The target was a flavin reductase from Actinomycetes.

Target sequence: MIGTRIDPGILRRVLGQFATGIVVVTAHTDDGLPVGMTVNSFCSVSLEPPLVLFCVSRASRLHPVFTAAPAFAVNVLGEAQRELSLAFARPGLDRFGTLSHRSGAGGVPLLPGALAVVTCTTASVTEAGDHDIVLGRVTELDCDPRSLADPLVFYGGAYRRLASRHADWWTAFS

Starting binder sequence: MDVSEEELNQLAAALDAVMEEAVENGEIFIDEDKAIARLKKYLANTSVTEEQMREFYRDFRNGLI

Co-folded model of the target and the binder:
């Protein structure tokens, strides 16, 4: 019999029930141009050694950059950074045009205002269907412990917000 | 497919509006066909083509599953 094929549209709908944060992964091209790419395929992998991963589509214009980059940063976006998420969702060399950024370990671009930044050296790149898995070894962390900002969330194919803590609490206790 | 900076800004703003509409309507999921249908409404008076809308949306969704 013909093998069963999972419909990609149905798969995406089902996977979209797993709410995620949003990150912009940043790196340099071989000739030093900063690039960034919005993904939600970020995952913690290990605490010792400290490892994270993200996935890059083989169809992305930036796939050759991120699979060859010796270092990258993961910039965790806050809810106020929705426009930044949209800007980097179409990967390209000119997305950093007038955008100010800092430099991390190895000169990797770091985005201003991120909730957290995880700077990595590339540990491995593994082919996985229509994406490659990029494993990073964490070399630097940055997070404002006093930040009260909520994360930017992706769920059901759209940006979402965490529920209002203030309004929900009053209603629940009234 | 190449788009101007103005067209990219129009696409980004329209996609943001499509997602806001879905949230306001309590929609649990937005598929590609629904997203494109709504983008066409928001971009009706622009030079942006449906093919450009689909390419932009697919680039957006290549990173966000």
């Amino acid at each position: 019999m013909i093998g069963t094929r999972i419909d990609p549209g149905i798969l995406r709908r089902v996977l979209g029930q797993f709410a995620t944060g949003i990150v912009v992964v940043t790196a340099h091209t071989d000739d030093g141009l900063p690039v960034g790419m919005t993904v939600n395929s970020f995952c913690s992998v290990s605490l010792e050694p400290p490892l994270v991963l993200f996935c890059v589509s083989r169809a992305s214009r930036l796939h050759p950059v991120f699979t060859a980059a010796p270092a990258f940063a993961v910039n965790v976006l806050g809810e106020a950074q929705r426009e930044l998420s949209l800007a980097f969702a179409r990967p390209g060399l000119d997305r950093f045009g007038t955008l100010s950024h800092r430099s991390g370990a190895g000169g990797v671009p770091l985005l201003p205002g991120a909730l957290a930044v995880v700077t990595c050296t590339t540990a491995s790149v593994t082919e996985a269907g229509d994406h490659d898995i990029v494993l990073g070894r964490v070399t630097e962390l940055d997070c404002d412990p006093r930040s009260l900002a909520d994360p930017l969330v992706f769920y059901g194919g759209a940006y979402r917000r965490l529920a209002s803590r203030h309004a929900d609490w009053w209603t629940a206790f009234s | 497919m190449d788009v101007s900076e103005e067209e990219l800004n129009q696409l980004a703003a329209a996609l943001d509006a499509v997602m806001e509409e879905a949230v306001e309507n309590g929609e649990i999921f937005i598929d590609e066909d629904k997203a494109i249908a709504r983008l066409k409404k928001y971009l009706a008076n622009t030079s942006v083509t449906e093919e450009q809308m689909r390419e932009f949306y697919r680039d957006f969704r290549n990173g966000l599953i």

Every structure and binding effect described here was predicted by computation, and none was measured.

## Design 1: V23K/E27Q/D31E

In the starting binder, V23 on the first helix rested against target R160, the backbone of loop residue E27 hydrogen-bonded to the same arginine, and D31 grazed target R13. The triple mutant ranked lower and could not be placed reliably on the target. A lysine beside R160, with a nearby acid removed, may have been electrostatically unfavorable, although no mutation was tested separately.

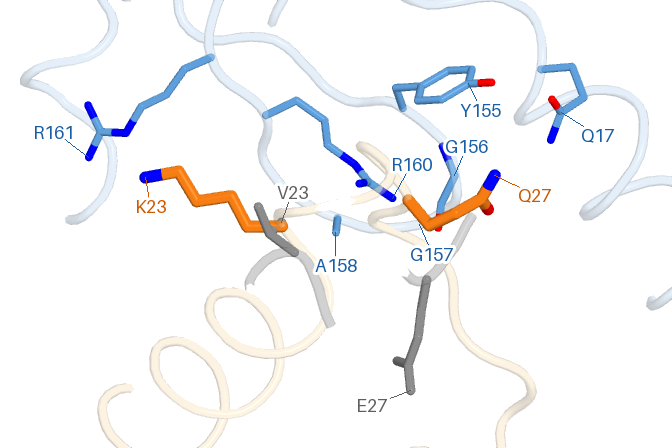
V23K and E27Q, laid onto the parent's pose near target Y155, G156 and R160, with old side chains gray, new ones orange and target residues blue. Dashes in these pictures mark polar contacts in a single prediction; the description keeps to bonds found in a majority of the models.

## Design 2: F60M

Binder F60, on the third helix, sat against a hydrophobic patch formed by target L86, A89, F154 and Y159. Methionine was predicted to impair binding, and the model no longer settled on a convincing complex. A flexible chain probably could not replace a broad, rigid ring against this partly aromatic surface.

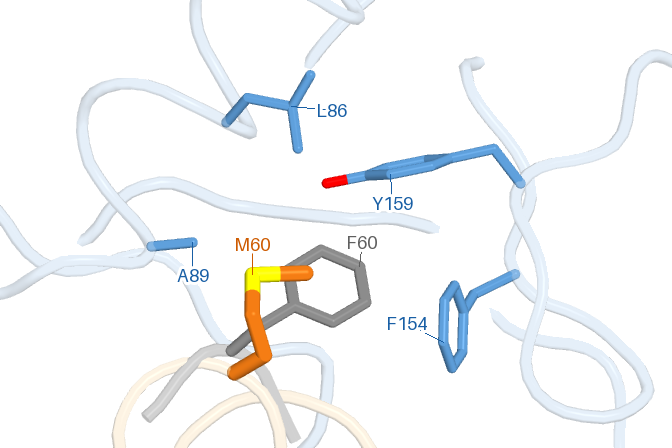
F60M with target L86, A89, F154 and Y159.

## Design 3: I65L

The binder's last residue, I65, touched target R12 and L15 and made a backbone hydrogen bond to target N40. With leucine the ranking was essentially unchanged, so the parent stayed. The side-chain contacts disappeared while the hydrogen bond survived, suggesting that the packing here contributed little.

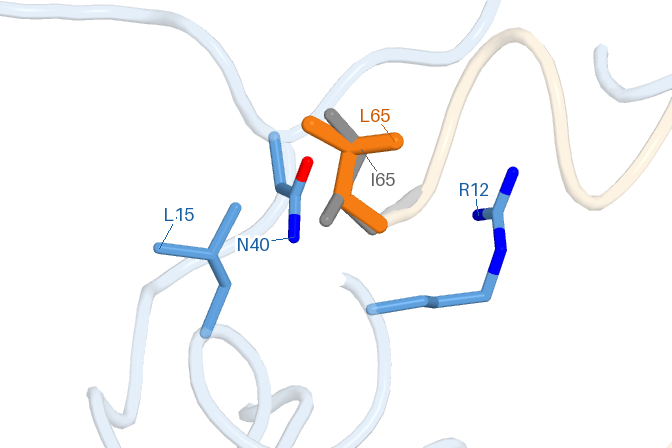
I65L with target R12, L15 and N40.

## Design 4: I30L

I30, in the binder loop following the first helix, only brushed target G156. The leucine variant was superior by the score and became the parent. L30 formed a backbone-to-backbone hydrogen bond with G156. Removing isoleucine's branch near the main chain may have let the loop approach the glycine's exposed backbone.

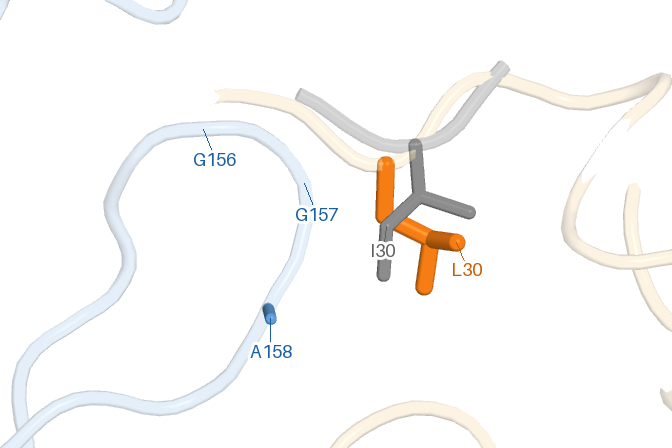
I30L with target G156, G157 and A158.

## Design 5: L64Y

Binder L64 occupied a pocket lined by target I22, T38, V39, N40 and F154, with its backbone hydrogen-bonded to target R12. Tyrosine was predicted to diminish binding. It added hydrogen bonds to target S85 and Y159 but lost contact with V39, while binder I65 traded target L15 for H131. The ring probably fitted the pocket less well, a cost the new polar contacts did not repay.

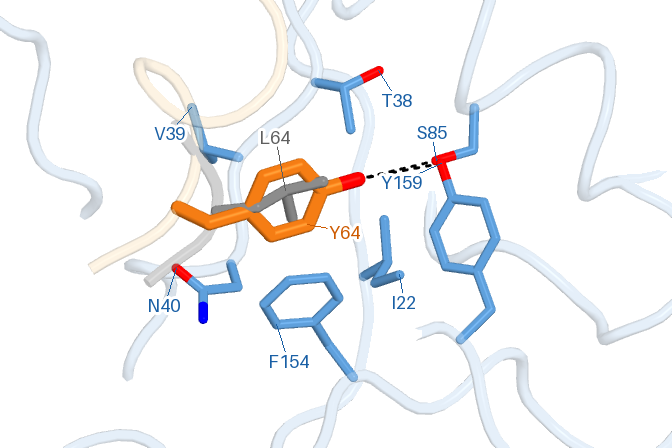
L64Y with target I22, T38, V39, N40, S85, F154 and Y159.

## Design 6: L64I

The same pocket-filling binder leucine was next changed to isoleucine. Predicted binding stayed about level, and the parent was retained. I64 kept all of leucine's partners, including target V39, and a few contacts appeared elsewhere without evident benefit. The pocket seemed to accept either aliphatic side chain of this size.

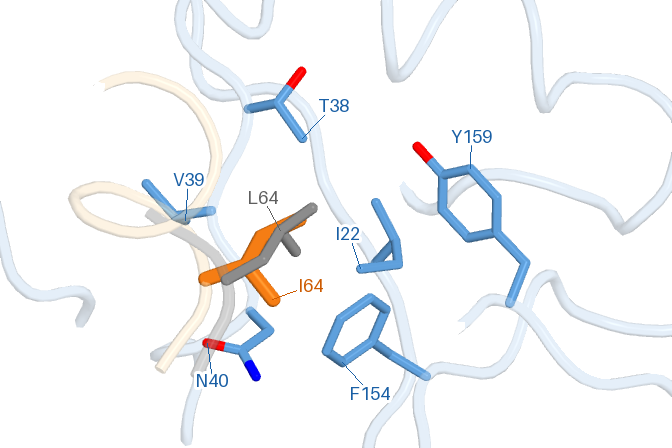
L64I with target I22, T38, V39, N40, F154 and Y159.

## Design 7: L8W/I28W/L30T/F60W

In the parent, L8 lay against target R90, I28 skimmed target G156 and R160, L30 bonded to the G156 backbone, and F60 covered the hydrophobic patch. This design was far inferior by the score and had no dependable binding mode. Three tryptophans may have crowded the interface, and threonine restored a branch near the backbone at position 30, but the blame could not be apportioned.

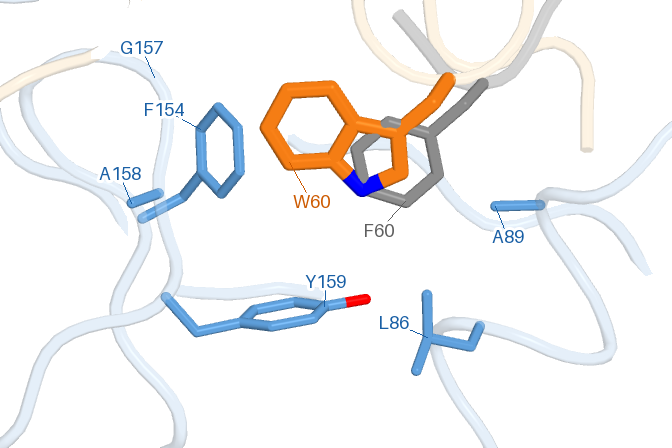
F60W, laid onto the parent's pose, with target L86, A89, F154 and Y159.

## Design 8: E20D/F60M/R61E

Binder E20 formed a salt bridge with target R82, and F60 lay on its patch. Binder R61 touched target F154 and R12, bonding to the latter through its backbone despite their like charges. Together the mutations were predicted to impair binding severely, leaving the binder's position uncertain. F60M had been harmful alone and probably contributed again. Any benefit of an acid near R12, or cost of shortening E20, remained hidden.

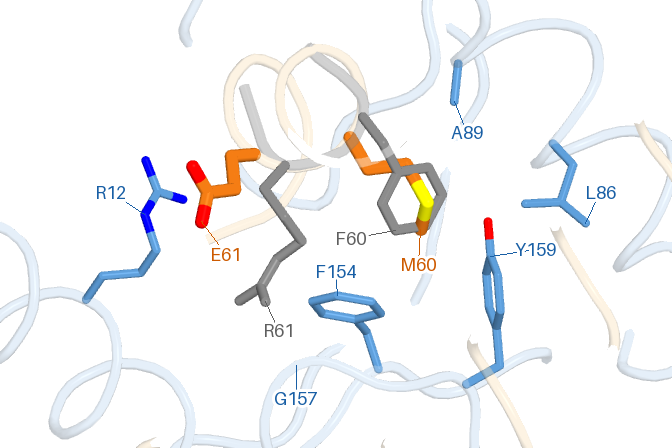
F60M and R61E with target R12, L86, A89, F154 and Y159.

## Design 9: E5R/F29W/F56P

Binder E5 paired with target R90 and R95, F29 leaned on target R13 and G156, and F56 lay against target R90 and P91. The variant ranked much lower, and no trustworthy complex emerged. Arginine at position 5 would face like charges, and proline would likely distort the third helix. Either could have been responsible, as could the bulkier tryptophan.

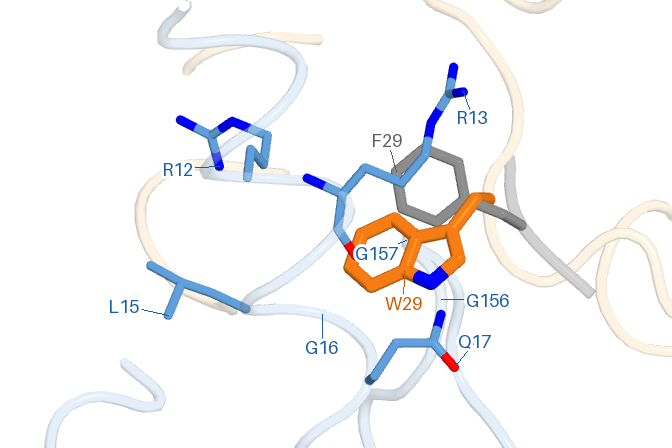
F29W, laid onto the parent's pose, with target R13, Q17, G156 and G157.

## Design 10: I28Q/F29N/F56Y

Binder I28 made only glancing contact with target G156 and R160, F29 met target R13 and G156, and F56 met target R90 and P91. The combination was predicted to boost binding and was carried forward.

Q28 hydrogen-bonded to target Q17 and Y155 and nestled against Y155 and G156. N29 kept phenylalanine's contacts and added hydrogen bonds to the backbones of target G156 and G157, while Y56 kept the same partners. Among the losses were the backbone bonds from binder L30 to G156 and from binder L64 to target R12. Amides plausibly suited this stretch of exposed backbone better than hydrophobic groups, though their contribution was not isolated from the tyrosine's.

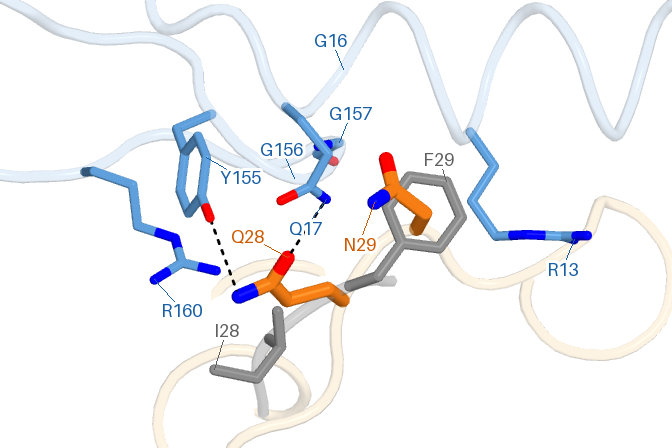
F29N and I28Q with target R13, Q17, Y155, G156 and G157.

## Design 11: V23A/F60V/N62D/G63A

The parent's V23 touched target R160, and its F60 touched target A89, F154 and Y159. Binder N62 and G63 made backbone hydrogen bonds to target H131 and N40, respectively. Predicted binding was greatly diminished.

V60 reached target L86 and A89 but neither aromatic residue, and A23 scarcely met the target. Both backbone bonds disappeared, with A63 now resting against A89. Losing the ring at position 60 was a likely cause, consistent with F60M, but the other mutations could have contributed.

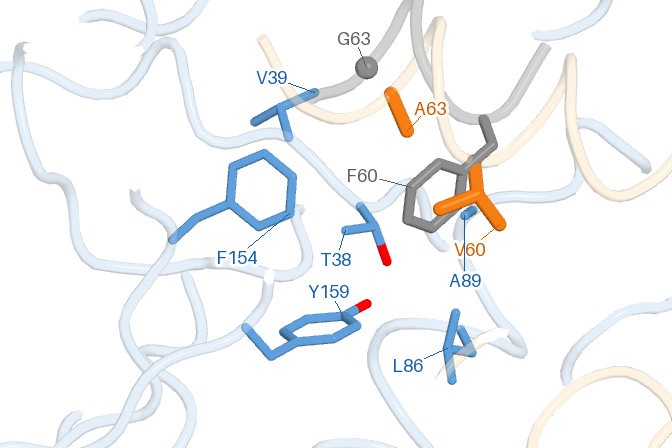
F60V and G63A with target T38, V39, L86, A89, F154 and Y159.

## Design 12: E27D/Y56F/L64F

Binder E27 lay at the edge of target R160, Y56 contacted target R90 and P91, and L64 filled the pocket. The design was inferior by the score. D27 had no persistent partner, F56 lost P91, and binder N29 lost its backbone bond to target G156. Like tyrosine before it, F64 missed target V39, which again suggested that a ring fitted poorly, although here it was not the only change.

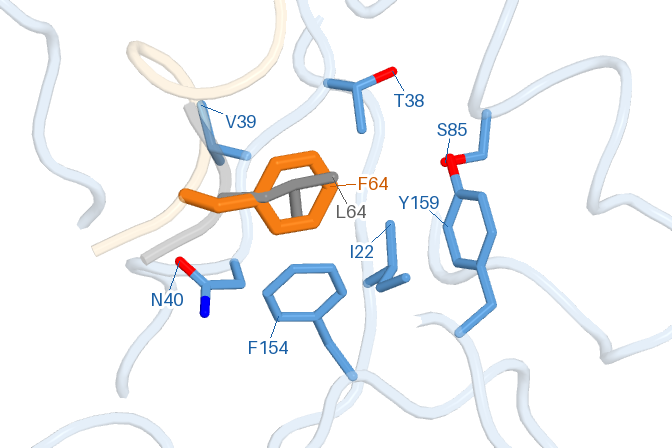
L64F with target I22, T38, V39, N40 and F154.

## Design 13: L8V

L8, on the binder's first helix, lay against target R90 and P91. Valine alone sent the design far down the ranking. V8 kept only R90, binder E5 lost its salt bridge to that arginine, and binder M19 and Q28 lost target Y159 and Y155, respectively. A short, branched residue with low helix propensity may have shifted the helix, though the contacts did not fully explain so large a drop.

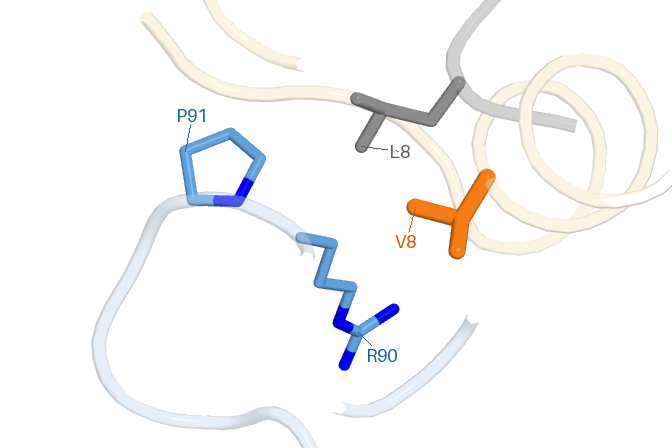
L8V with target R90 and P91.

## Design 14: D16I/N29F/Y56F/I65S

Binder D16 touched target L86 and formed a salt bridge with target R82, while N29 bonded to the backbones of target G156 and G157. Binder Y56 contacted target R90 and P91, and I65 touched target L15. The score hardly moved, and the parent was kept.

I16 gave up the salt bridge but lay against target R82, E83 and L86. F29 lost asparagine's hydrogen bonds, although binder L30 regained its bond to G156. F56 lost P91, and S65 kept only the backbone bond to target N40. Gains and losses may have cancelled.

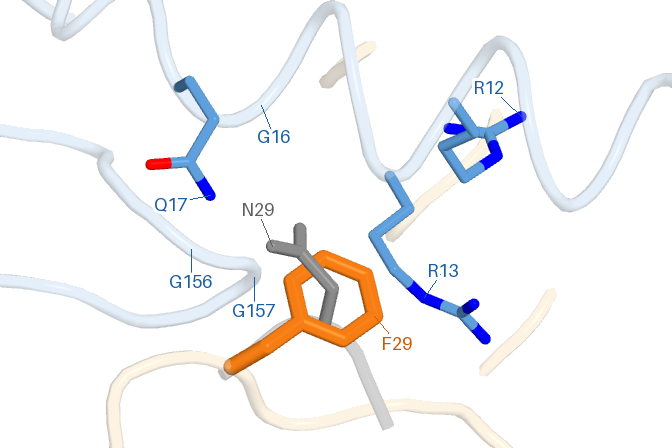
N29F with target R13, Q17, G156 and G157.

## Design 15: L64E

This mutation put a charge on binder position 64, where leucine contacted target I22, T38, V39, N40 and F154. It was predicted to impair binding drastically, and the binder could not be positioned with confidence. Burying a carboxylate in a largely nonpolar pocket would mean shedding water with little compensation, the likeliest explanation.

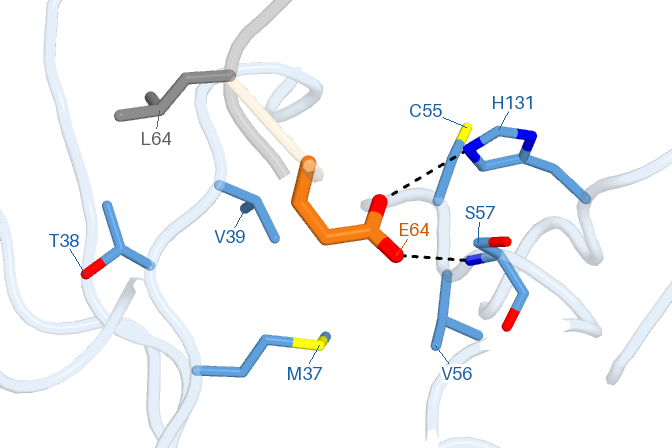
L64E with target M37, T38, V39, C55 and H131.

## Design 16: D2E/L8E/D16I/G63A

Binder D2 had no lasting target contact, L8 lay against target R90 and P91, D16 paired with target R82, and G63 bonded to the backbone of target N40. These mutations were predicted to improve binding, giving a new parent.

E2 remained free, while E8 lay along R90 and formed a salt bridge with it as binder E5 lost its own. I16 covered target R82, E83 and L86, and A63 exchanged the N40 bond for contact with target A89. Unlike valine, glutamate at position 8 offered length, helix compatibility and a complementary charge, which may have helped. No mutation could be credited alone: D16I had also appeared in a neutral design, and G63A in a much poorer one.

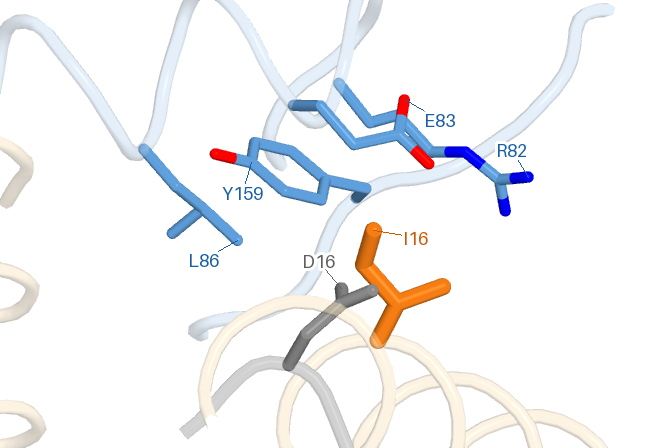
D16I with target R82, E83, L86 and Y159.

## Design 17: V3P/N45G/R61Q

Binder V3 made slight contact with target R90, N45 had no regular partner, and R61 made a backbone hydrogen bond to target R12 while bringing a like charge close to it. The variant ranked about level with the parent and was not adopted. P3 settled against R90, binder E2 gained a salt bridge to it, and G45 stayed off the target. Q61 kept the backbone bond without the repulsion. The contacts did not explain why these apparent gains brought no advantage.

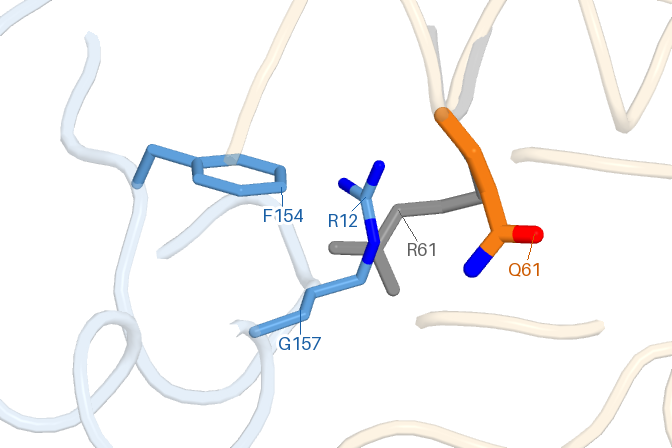
R61Q with target R12, F154 and G157.

## The final design and the target's preferences

Design 16 was the best overall, ranking far above the start with a confidently predicted interface. It carried D2E/L8E/D16I/I28Q/F29N/I30L/F56Y/G63A.

Final binder sequence: MEVSEEEENQLAAALIAVMEEAVENGEQNLDEDKAIARLKKYLANTSVTEEQMREYYRDFRNALI

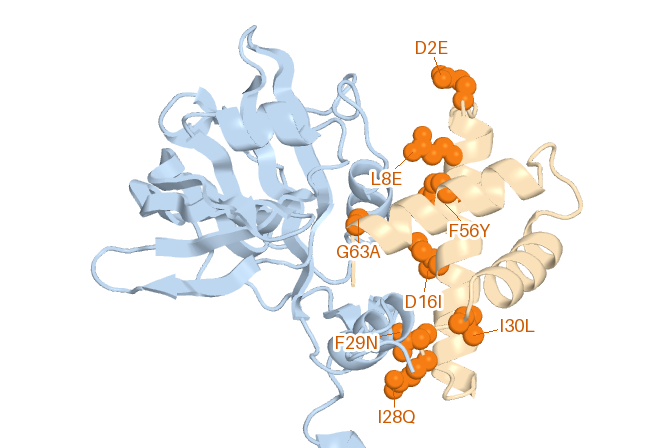
The final complex, with the target pale blue, the binder pale orange and side chains that differ from the start as orange spheres.

The predictions favored two hydrophobic anchors on the binder: phenylalanine at position 60, against target L86, F154 and Y159, and leucine or isoleucine at 64, in the pocket around target I22, V39 and F154.

Around these, they favored a binder loop able to hydrogen-bond near target Q17 and G156, with glutamine at 28, asparagine at 29 and leucine at 30. Target R90 was met by binder E8, Y56 and D59, and target R82 by binder I16 and E20, combining acids with nonpolar contact along the arginine side chains. Binder M19 and V23 covered target A158 to R160. Of the adopted mutations, only I30L was tested alone, so the rest were supported as combinations. Binder positions 61 and 65 appeared to tolerate some change while their backbone bonds persisted.

The predictions argued against losing the phenylalanine at binder position 60, placing a ring or an acid at 64, and shortening position 8 to valine. Less directly, they also disfavored added tryptophans, proline within the third helix, and new positive charges facing this arginine-rich surface.